A nanobody at an acidic, tryptophan-bearing surface of a monooxygenase subunit

Some protein surfaces ask two things of a binder at once. Here a cluster of acidic side chains calls for positive charge, while a tryptophan, several prolines and a methionine beside it offer nonpolar surface that charge cannot satisfy. The target is toluene-4-monooxygenase system protein B from Pseudomonadota, part of a bacterial enzyme system that oxidizes toluene. The binder is a nanobody, a single antibody domain that reaches its target mainly through three loops, CDR1, CDR2 and CDR3. None of the binders described here was made or tested; the structures and the effects on binding are all computed predictions.

Target sequence: MSAFPILSRFQFDCHVKVVEAEPAQDMDALAAACAYHSIGLHVADQPGKILRIRPTTDGDDAEPWPRNMTVGEAGLKHYECIDIYFTDPGAA
Starting nanobody: QVQLVESGGGLVQSGDSLRLSCTASGRRIGNLVMGWYRQAPGKRRELVADIQYGKPPNYADSVKGRFTISRDNTKDTVYLQMNSLKPEDTAVYYCNAERTRTGIQYWGKGTQVTVSS

A model of the two together, with the target as the first chain:
């Protein structure tokens, strides 16, 4: 499967970014790809935190997709908006 | 708000197959525990099968080897393939979604499955 666009709504970034997603990427890899377009540009890094991804449509209290779930397994759609956010490593 | 809509129920003969579908709206399902329950008249609602990412599907003993749960996260849909149906499988089948952090559950309205001899 080829790469496709998703919309990154990165925490504390006032811009929504188009980011390439690949079906074989897990959520951690996708979060890093999204962070490349936000951290150090519009968003300060937060040492000691990890990034998690939740569906934008499900709201701020939504469970994140599991870290080892792939883009393909999650069923991400072309131009789906996702939230990437900082959280504590033990917060799950 | 999560809405679950079941389909695929009906009247069949013993030995036949049916496939139930449940489509969710208002929430993505990839991060949820999805399941099928059933309730026959005069009986308690019982778990038939559930599915959660990273774990093998779980089945009631009475349906193991005959029923298969699966999901298509792109379509936000969960399926129950029911093979070798028996009259004792007659029940209303309900779709369930459970949030893993809170345990909050959402239920569909159910679809009737009737298996005649």

Residues are numbered sequentially along each chain, not by an antibody scheme. On the target, D58, D61, E63, E73 and E80 supply negative charge, K77 is a nearby positive charge, and P55, P64, W65, P66 and M69 supply nonpolar surface. In the starting model, the binder's CDR1 residues R27 and R28 lay near D58, and R28 also formed a salt bridge with E80. N31 in CDR1 touched W65, Y53 in CDR2 covered P66, N68, M69 and E73, and the CDR3 residues R99, T100 and R101 gathered around E63. This design was the first parent, and each trial was judged against the parent of the moment.

Trial 1 combined two CDR1 mutations, G26→A and R28→I. G26 made only marginal contact with target T57 and D58. R28 touched P55 and D58, bridged to E80, and hydrogen bonded through its backbone to D58 and through its side chain to the backbone of G75, though K77 lay close with like charge. In the prediction, the pair seemed to hurt binding badly, and the parent stayed. The model gave no trustworthy placement for either new residue, so there were no new contacts to read. Isoleucine's lack of charge beside D58 and E80 is a plausible reason.

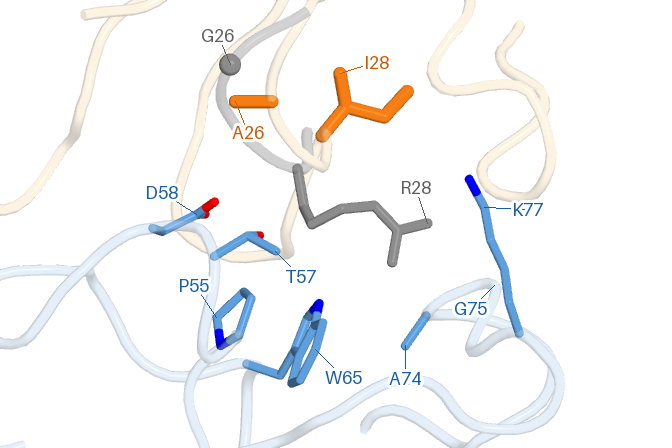
Binder mutations R28→I and G26→A laid onto the parent's pose, with the old side chains gray, the new ones orange and target residues including P55, D58, G75 and K77 blue. In every panel, a dashed line is a polar contact in that particular model; some don't hold up in repeat predictions, and the text doesn't count them.

Trial 2 paired Y53→F in CDR2 with R99→K in CDR3. Y53 touched P66, N68, M69 and E73, and its side chain hydrogen bonded to E73 and to the backbone of N68. R99 formed salt bridges with D61 and E63, touched E63, and bonded to the backbone of D61. The predicted verdict was stabilizing for binding, and both mutations were carried into a new parent. F53 kept all four neighbors but lost both hydrogen bonds. K99 kept its links to D61 and its contact with E63, but not the E63 salt bridge. Elsewhere R27 gained a salt bridge with D61, and T100 gained a side-chain hydrogen bond to E63. The nonpolar ring may suit P66 and M69 well enough without its hydroxyl, although the contacts alone do not settle why the variant improved.

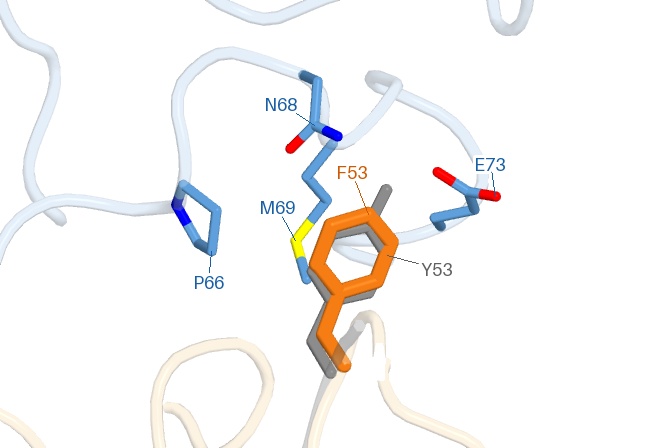
Binder mutation Y53→F beside target residues P66, N68, M69 and E73.

Trial 3 put larger aromatic rings at two places, G30→Y in CDR1 and F53→W in CDR2. G30 had only slight contact with W65 and M69, while F53 lay against P66, N68, M69 and E73. As a result of the pair, predicted affinity toward the target was lost, by a large margin, and the parent stood. Y30 did reach P55 and W65 and bonded to the backbone of E63, but N31 lost its own bond to E63 and its contact with W65. W53 no longer touched N68, and K99 lost its bond to the backbone of D61. The added bulk probably displaced neighbors that were already well used.

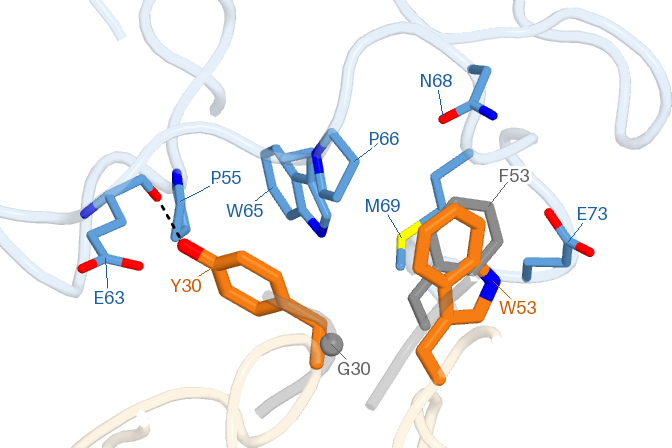
Binder mutations F53→W and G30→Y near target residues E63, W65, P66, N68 and M69.

Trial 4 tested G30→A in CDR1 with P57→I in CDR2. G30 still had its slight contact with W65 and M69, and P57 had no steady contact with the target. For this variant, the modelled strength of binding grew, and both mutations entered the parent. A30 now rested against M69 and A74, and N31 gained a side-chain hydrogen bond to the backbone of P64. A single methyl group may add a little nonpolar contact without crowding. I57 still touched nothing steadily, so its share is unknown.

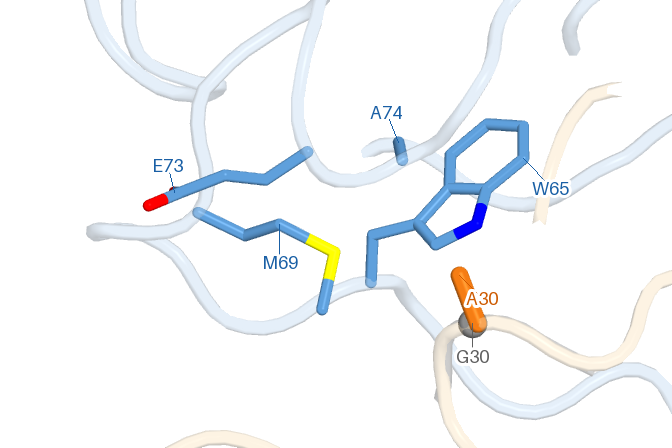
Binder mutation G30→A near target residues W65, M69, E73 and A74.

Trial 5 changed two CDR3 threonines, T100→S and T102→G. Both hydrogen bonded to E63 through their backbones, and T100 also did so through its side chain. The variant's predicted engagement with the target likely faded, and neither mutation was kept. S100 and G102 held no steady contact, R27 lost its salt bridges with D58 and D61, and K99 no longer touched E63. Losing the hydrogen bonds to E63 is the simplest explanation, but the trial cannot say which mutation mattered more.

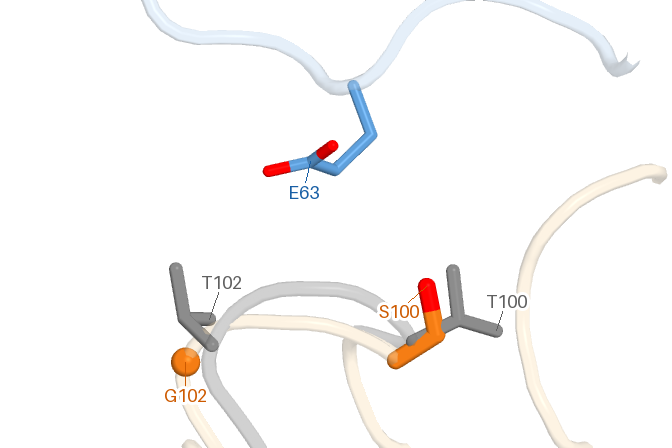
Binder mutations T100→S and T102→G beside target residue E63.

Trial 6 joined R27→Y in CDR1 to F53→L in CDR2. R27 touched D58 and formed salt bridges with D58 and D61; F53 covered P66, N68, M69 and E73. The combination was flagged as a possible affinity loss, and a large one by prediction, so the parent was retained. Neither Y27 nor L53 could be placed reliably. Tyrosine carries no positive charge to answer the two aspartates, which may account for part of the loss.

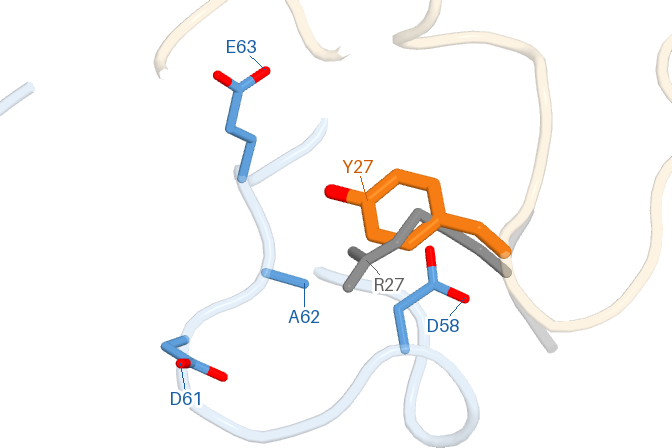
Binder mutation R27→Y near target residues D58, D61, A62 and E63.

Trial 7 made R101→K and T102→I in CDR3. R101 bonded through its backbone to E63, touched E63, P64 and A92, and bonded through its side chain to the backbone of A92, but it also sat near the like charge of target R52. T102 bonded through its backbone to E63. The pair seemed, on the computed evidence, to hurt binding, and the parent was unchanged. K101 kept its backbone bond and its contact with E63 but lost P64 and A92. I102 only grazed E63, and K99 lost its contact there. The narrower hold on the target fits the result.

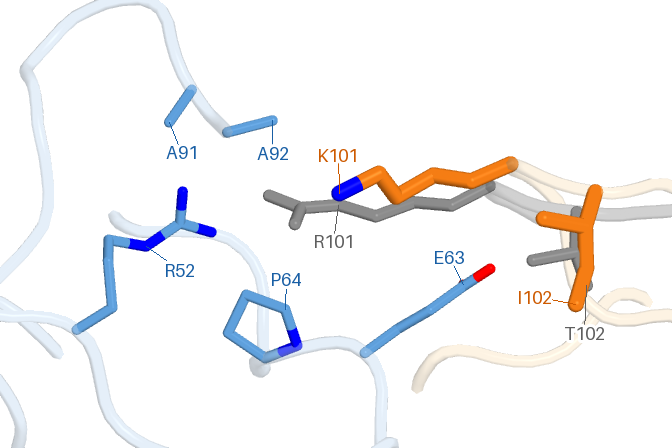
Binder mutations R101→K and T102→I near target residues R52, E63, P64 and A92.

Trial 8 replaced two arginines, R28→N in CDR1 and R101→L in CDR3. R28 still joined P55, D58, G75 and E80, while R101 held E63, P64 and A92 as before. The predicted verdict was destabilizing for binding, and both mutations were dropped. N28 turned to W65 and the backbone of A74, giving up its links to D58 and E80. L101 kept the backbone bond to E63 and contact with E63 and A92. R27 lost its bridge to D61, and N31 its bond to P64. The missing charge at position 28 is a likely contributor.

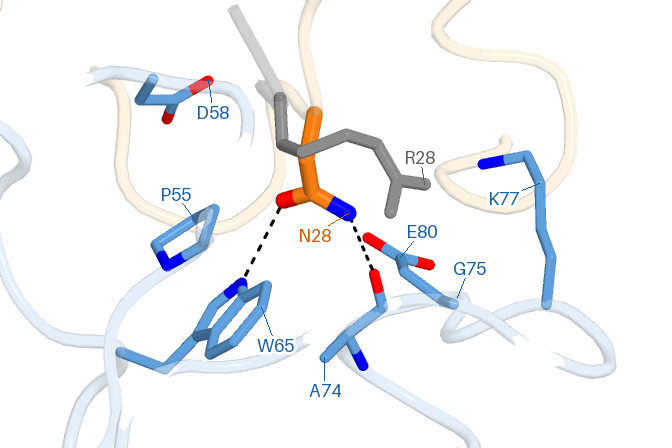
Binder mutation R28→N near target residues P55, D58, W65, A74 and E80.

Trial 9 carried three CDR3 mutations, R101→N, T102→V and Y106→N. R101 and T102 had the contacts already described, and Y106 made only marginal contact with D61. As a result of the three together, predicted affinity was lost, and the parent remained. N101 bonded to E63 through its side chain and touched it, but lost P64 and A92. V102 and N106 had no steady contact. R28 gained contact with D58, while R27 lost its salt bridge there and K99 its contact with E63. Asparagine's shorter side chain may explain the lost reach toward A92.

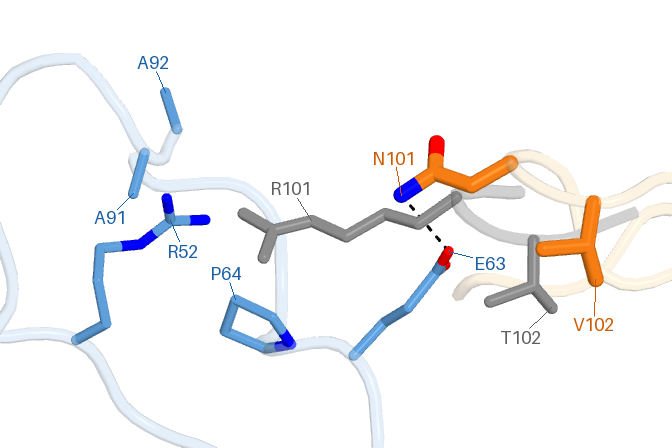
Binder mutations R101→N and T102→V near target residues R52, E63, P64 and A92.

Trial 10 combined G26→E and R27→G in CDR1 with R101→K in CDR3. G26 lay at the margin of T57 and D58, R27 bridged D58 and D61, and R101 held E63, P64 and A92. For this variant, the modelled strength of binding shrank, and the parent was kept. E26 found no steady contact, and G27 merely grazed D58. K101 stayed near R52 and kept E63, but lost P64 and A92. N31 also lost its bond to P64. Removing the charge that faced two aspartates probably contributed.

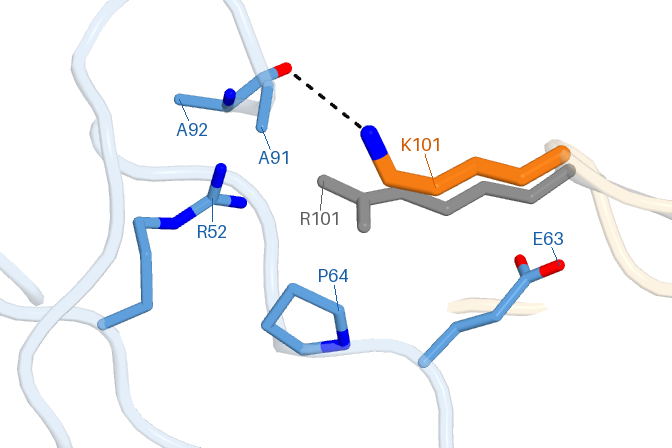
Binder mutation R101→K near target residues R52, E63, P64 and A92.

Trial 11 made R28→Y in CDR1 and Y106→K in CDR3. R28 held P55, D58, G75 and E80, and Y106 remained marginal to D61. The variant's predicted engagement with the target likely faded, and strongly, so the parent stood. Y28 actually touched a broad set of residues, P55, W65, G75, L76 and E80, and hydrogen bonded to E80. K106 had no steady contact. R27 lost its bridge to D61, N31 its bond to P64, and K99 its contact with E63. A neutral ring, however well surrounded, may not replace a positive charge here.

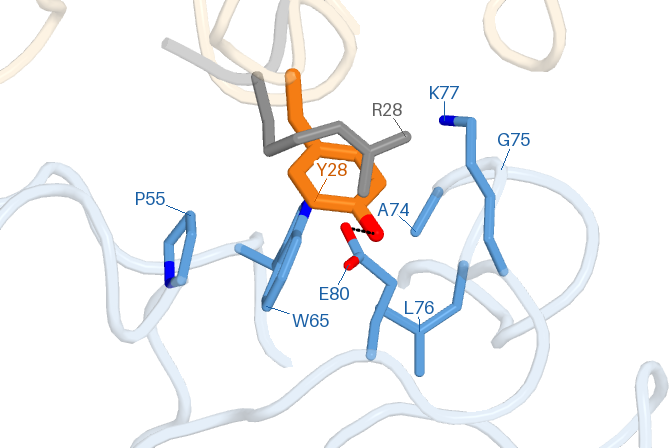
Binder mutation R28→Y near target residues P55, W65, G75, L76 and E80.

Trial 12 paired N31→D in CDR1 with R101→S in CDR3. N31 touched W65, and its side chain bonded to the backbones of E63 and P64. R101 had its usual contacts with E63, P64 and A92. The prediction flagged a possible affinity loss, and the parent did not change. D31 still touched W65 but lost both bonds and lay close to E63, a like charge. S101 kept only a side-chain hydrogen bond to E63. R27 lost its contact with D58 and its bridge to D61, and K99 its contact with E63. Repulsion between D31 and E63 is a reasonable suspect.

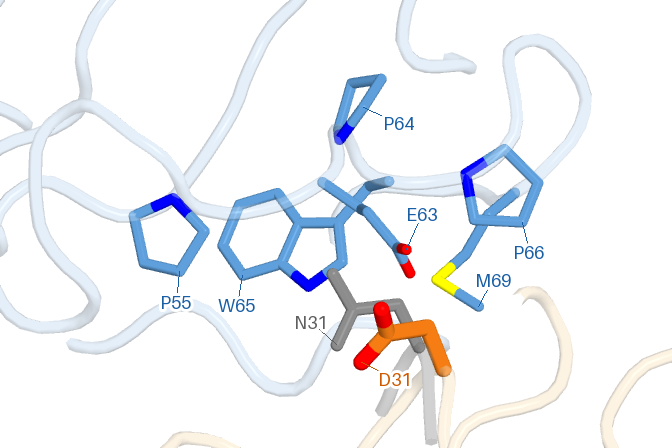
Binder mutation N31→D near target residues E63, P64, W65 and M69.

Trial 13 combined V33→I in CDR1 with R101→L and I104→T in CDR3. Neither V33 nor I104 touched the target steadily, while R101 held E63, P64 and A92 with R52 nearby. The three mutations together seemed to help binding, by prediction, and all became part of the parent. L101 kept the backbone bond to E63 and contact with E63 and A92, but lost P64 and the side-chain bond to A92. T100 lost its side-chain bond to E63 and kept its backbone one. I33 and T104 still had no steady contact. Leucine may help by removing a charge near R52 while still touching A92, which N101 and S101 did not.

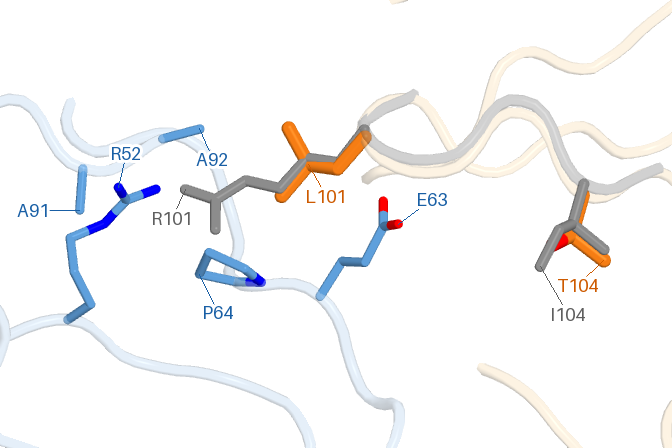
Binder mutations R101→L and I104→T near target residues R52, E63, P64 and A92.

Trial 14 tested R27→E in CDR1 with T100→S in CDR3. R27 touched D58 and bridged D58 and D61, and T100 bonded through its backbone to E63. The predicted verdict was strongly destabilizing for binding, and the parent was retained. Neither new residue could be placed with any assurance. Glutamate would set a negative charge against two aspartates, a likely source of repulsion.

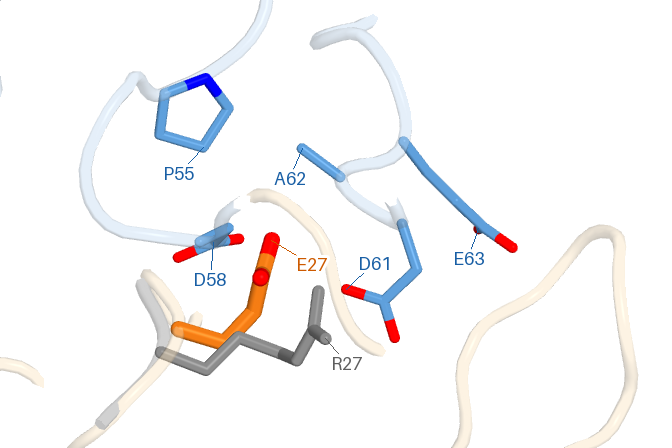
Binder mutation R27→E laid onto the parent's pose near target residues D58, D61 and E63.

Trial 15 brought together I57→P in CDR2 with K99→A and L101→R in CDR3. I57 had no steady contact, K99 bridged D61, bonded to its backbone and touched E63, and L101 held E63 and A92. As a result of the three, predicted affinity was lost by a large margin, and none was kept. P57 again touched nothing steadily, A99 only grazed E63, and R101 kept E63 but not A92. R27 lost its bridge to D61, and T102 its bond to E63. The absence of a charge at position 99 opposite D61 is a probable factor.

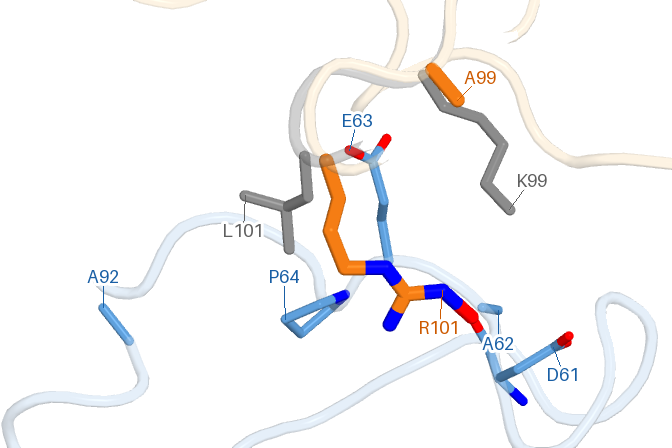
Binder mutations L101→R and K99→A near target residues D61, E63, P64 and A92.

Trial 16 paired G26→E in CDR1 with L101→H in CDR3. G26 was marginal to T57 and D58, and L101 held E63 and A92. For this variant, the modelled strength of binding shrank greatly, and the parent stayed. E26 remained marginal to the same two residues. H101 kept its backbone bond and contact with E63 but lost A92. T100 regained a side-chain bond to E63, while N31 lost its bond to P64 and T102 its bond to E63. A negative charge near D58 may have been unwelcome.

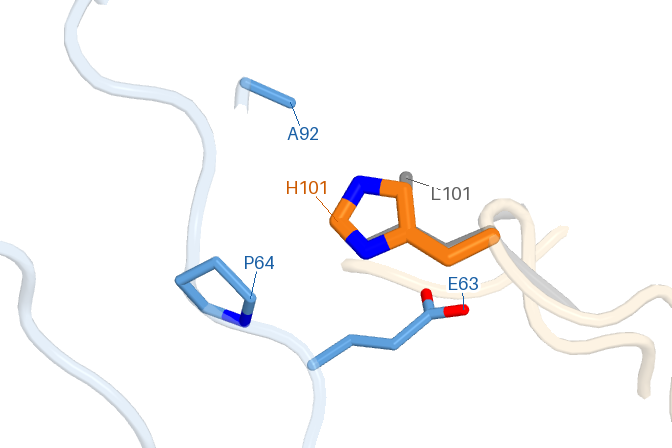
Binder mutation L101→H near target residues E63, P64 and A92.

The best design overall was therefore the parent established in trial 13. It differs from the start by G30→A, V33→I, Y53→F, P57→I, R99→K, R101→L and I104→T, and was predicted to be far better than the start.

Final design: QVQLVESGGGLVQSGDSLRLSCTASGRRIANLIMGWYRQAPGKRRELVADIQFGKPINYADSVKGRFTISRDNTKDTVYLQMNSLKPEDTAVYYCNAEKTLTGTQYWGKGTQVTVSS

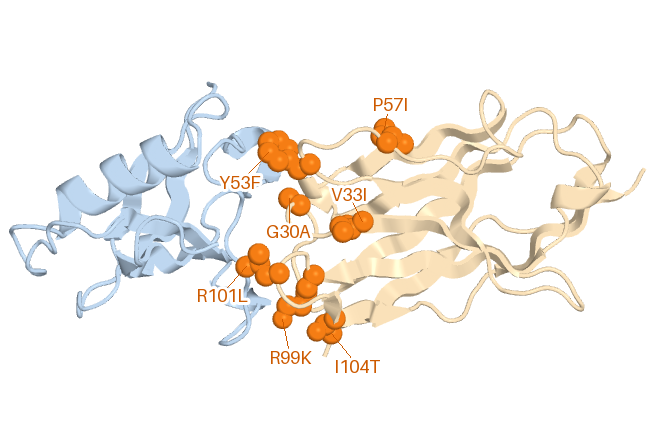
The whole final complex, with the target pale blue, the binder pale orange and the side chains that differ from the start shown as orange spheres.

What the predictions favor at this site is positive charge at a few set points, with compact nonpolar groups between them. Mutations always came in combination, so each lesson is provisional. Positions 27 and 28 are best left as arginine: R27 faces D58 and D61, R28 reaches D58 and E80, and every variant that gave up either charge was predicted to be worse. Position 99 also appears to need a positive charge opposite D61; lysine served in the best design, while alanine appeared in a much weaker one.

Position 53 wants a nonpolar aromatic ring the size of phenylalanine against P66, N68 and M69; the tryptophan and leucine variants both fared far worse. Position 30 has room for alanine, but tyrosine there came with a large loss. N31 is worth keeping for its bonds to the backbones of E63 and P64, and an acid there risks repulsion from E63. T100 and T102 are also best kept, since every variant that altered either one was predicted to be weaker.

Position 101 favors leucine, which keeps contact with A92 without placing a charge near R52. Leucine also appeared in one weaker variant, but alongside the loss of R28. Lysine, asparagine, serine and histidine all lost A92, as did arginine when it was restored. Above all, the predictions advise against acidic residues facing this acidic surface, against trading the CDR1 arginines for neutral contact, and against extra bulk where a methyl group is enough. The parts played by positions 33, 57 and 104, which never touched the target steadily, remain unexplained.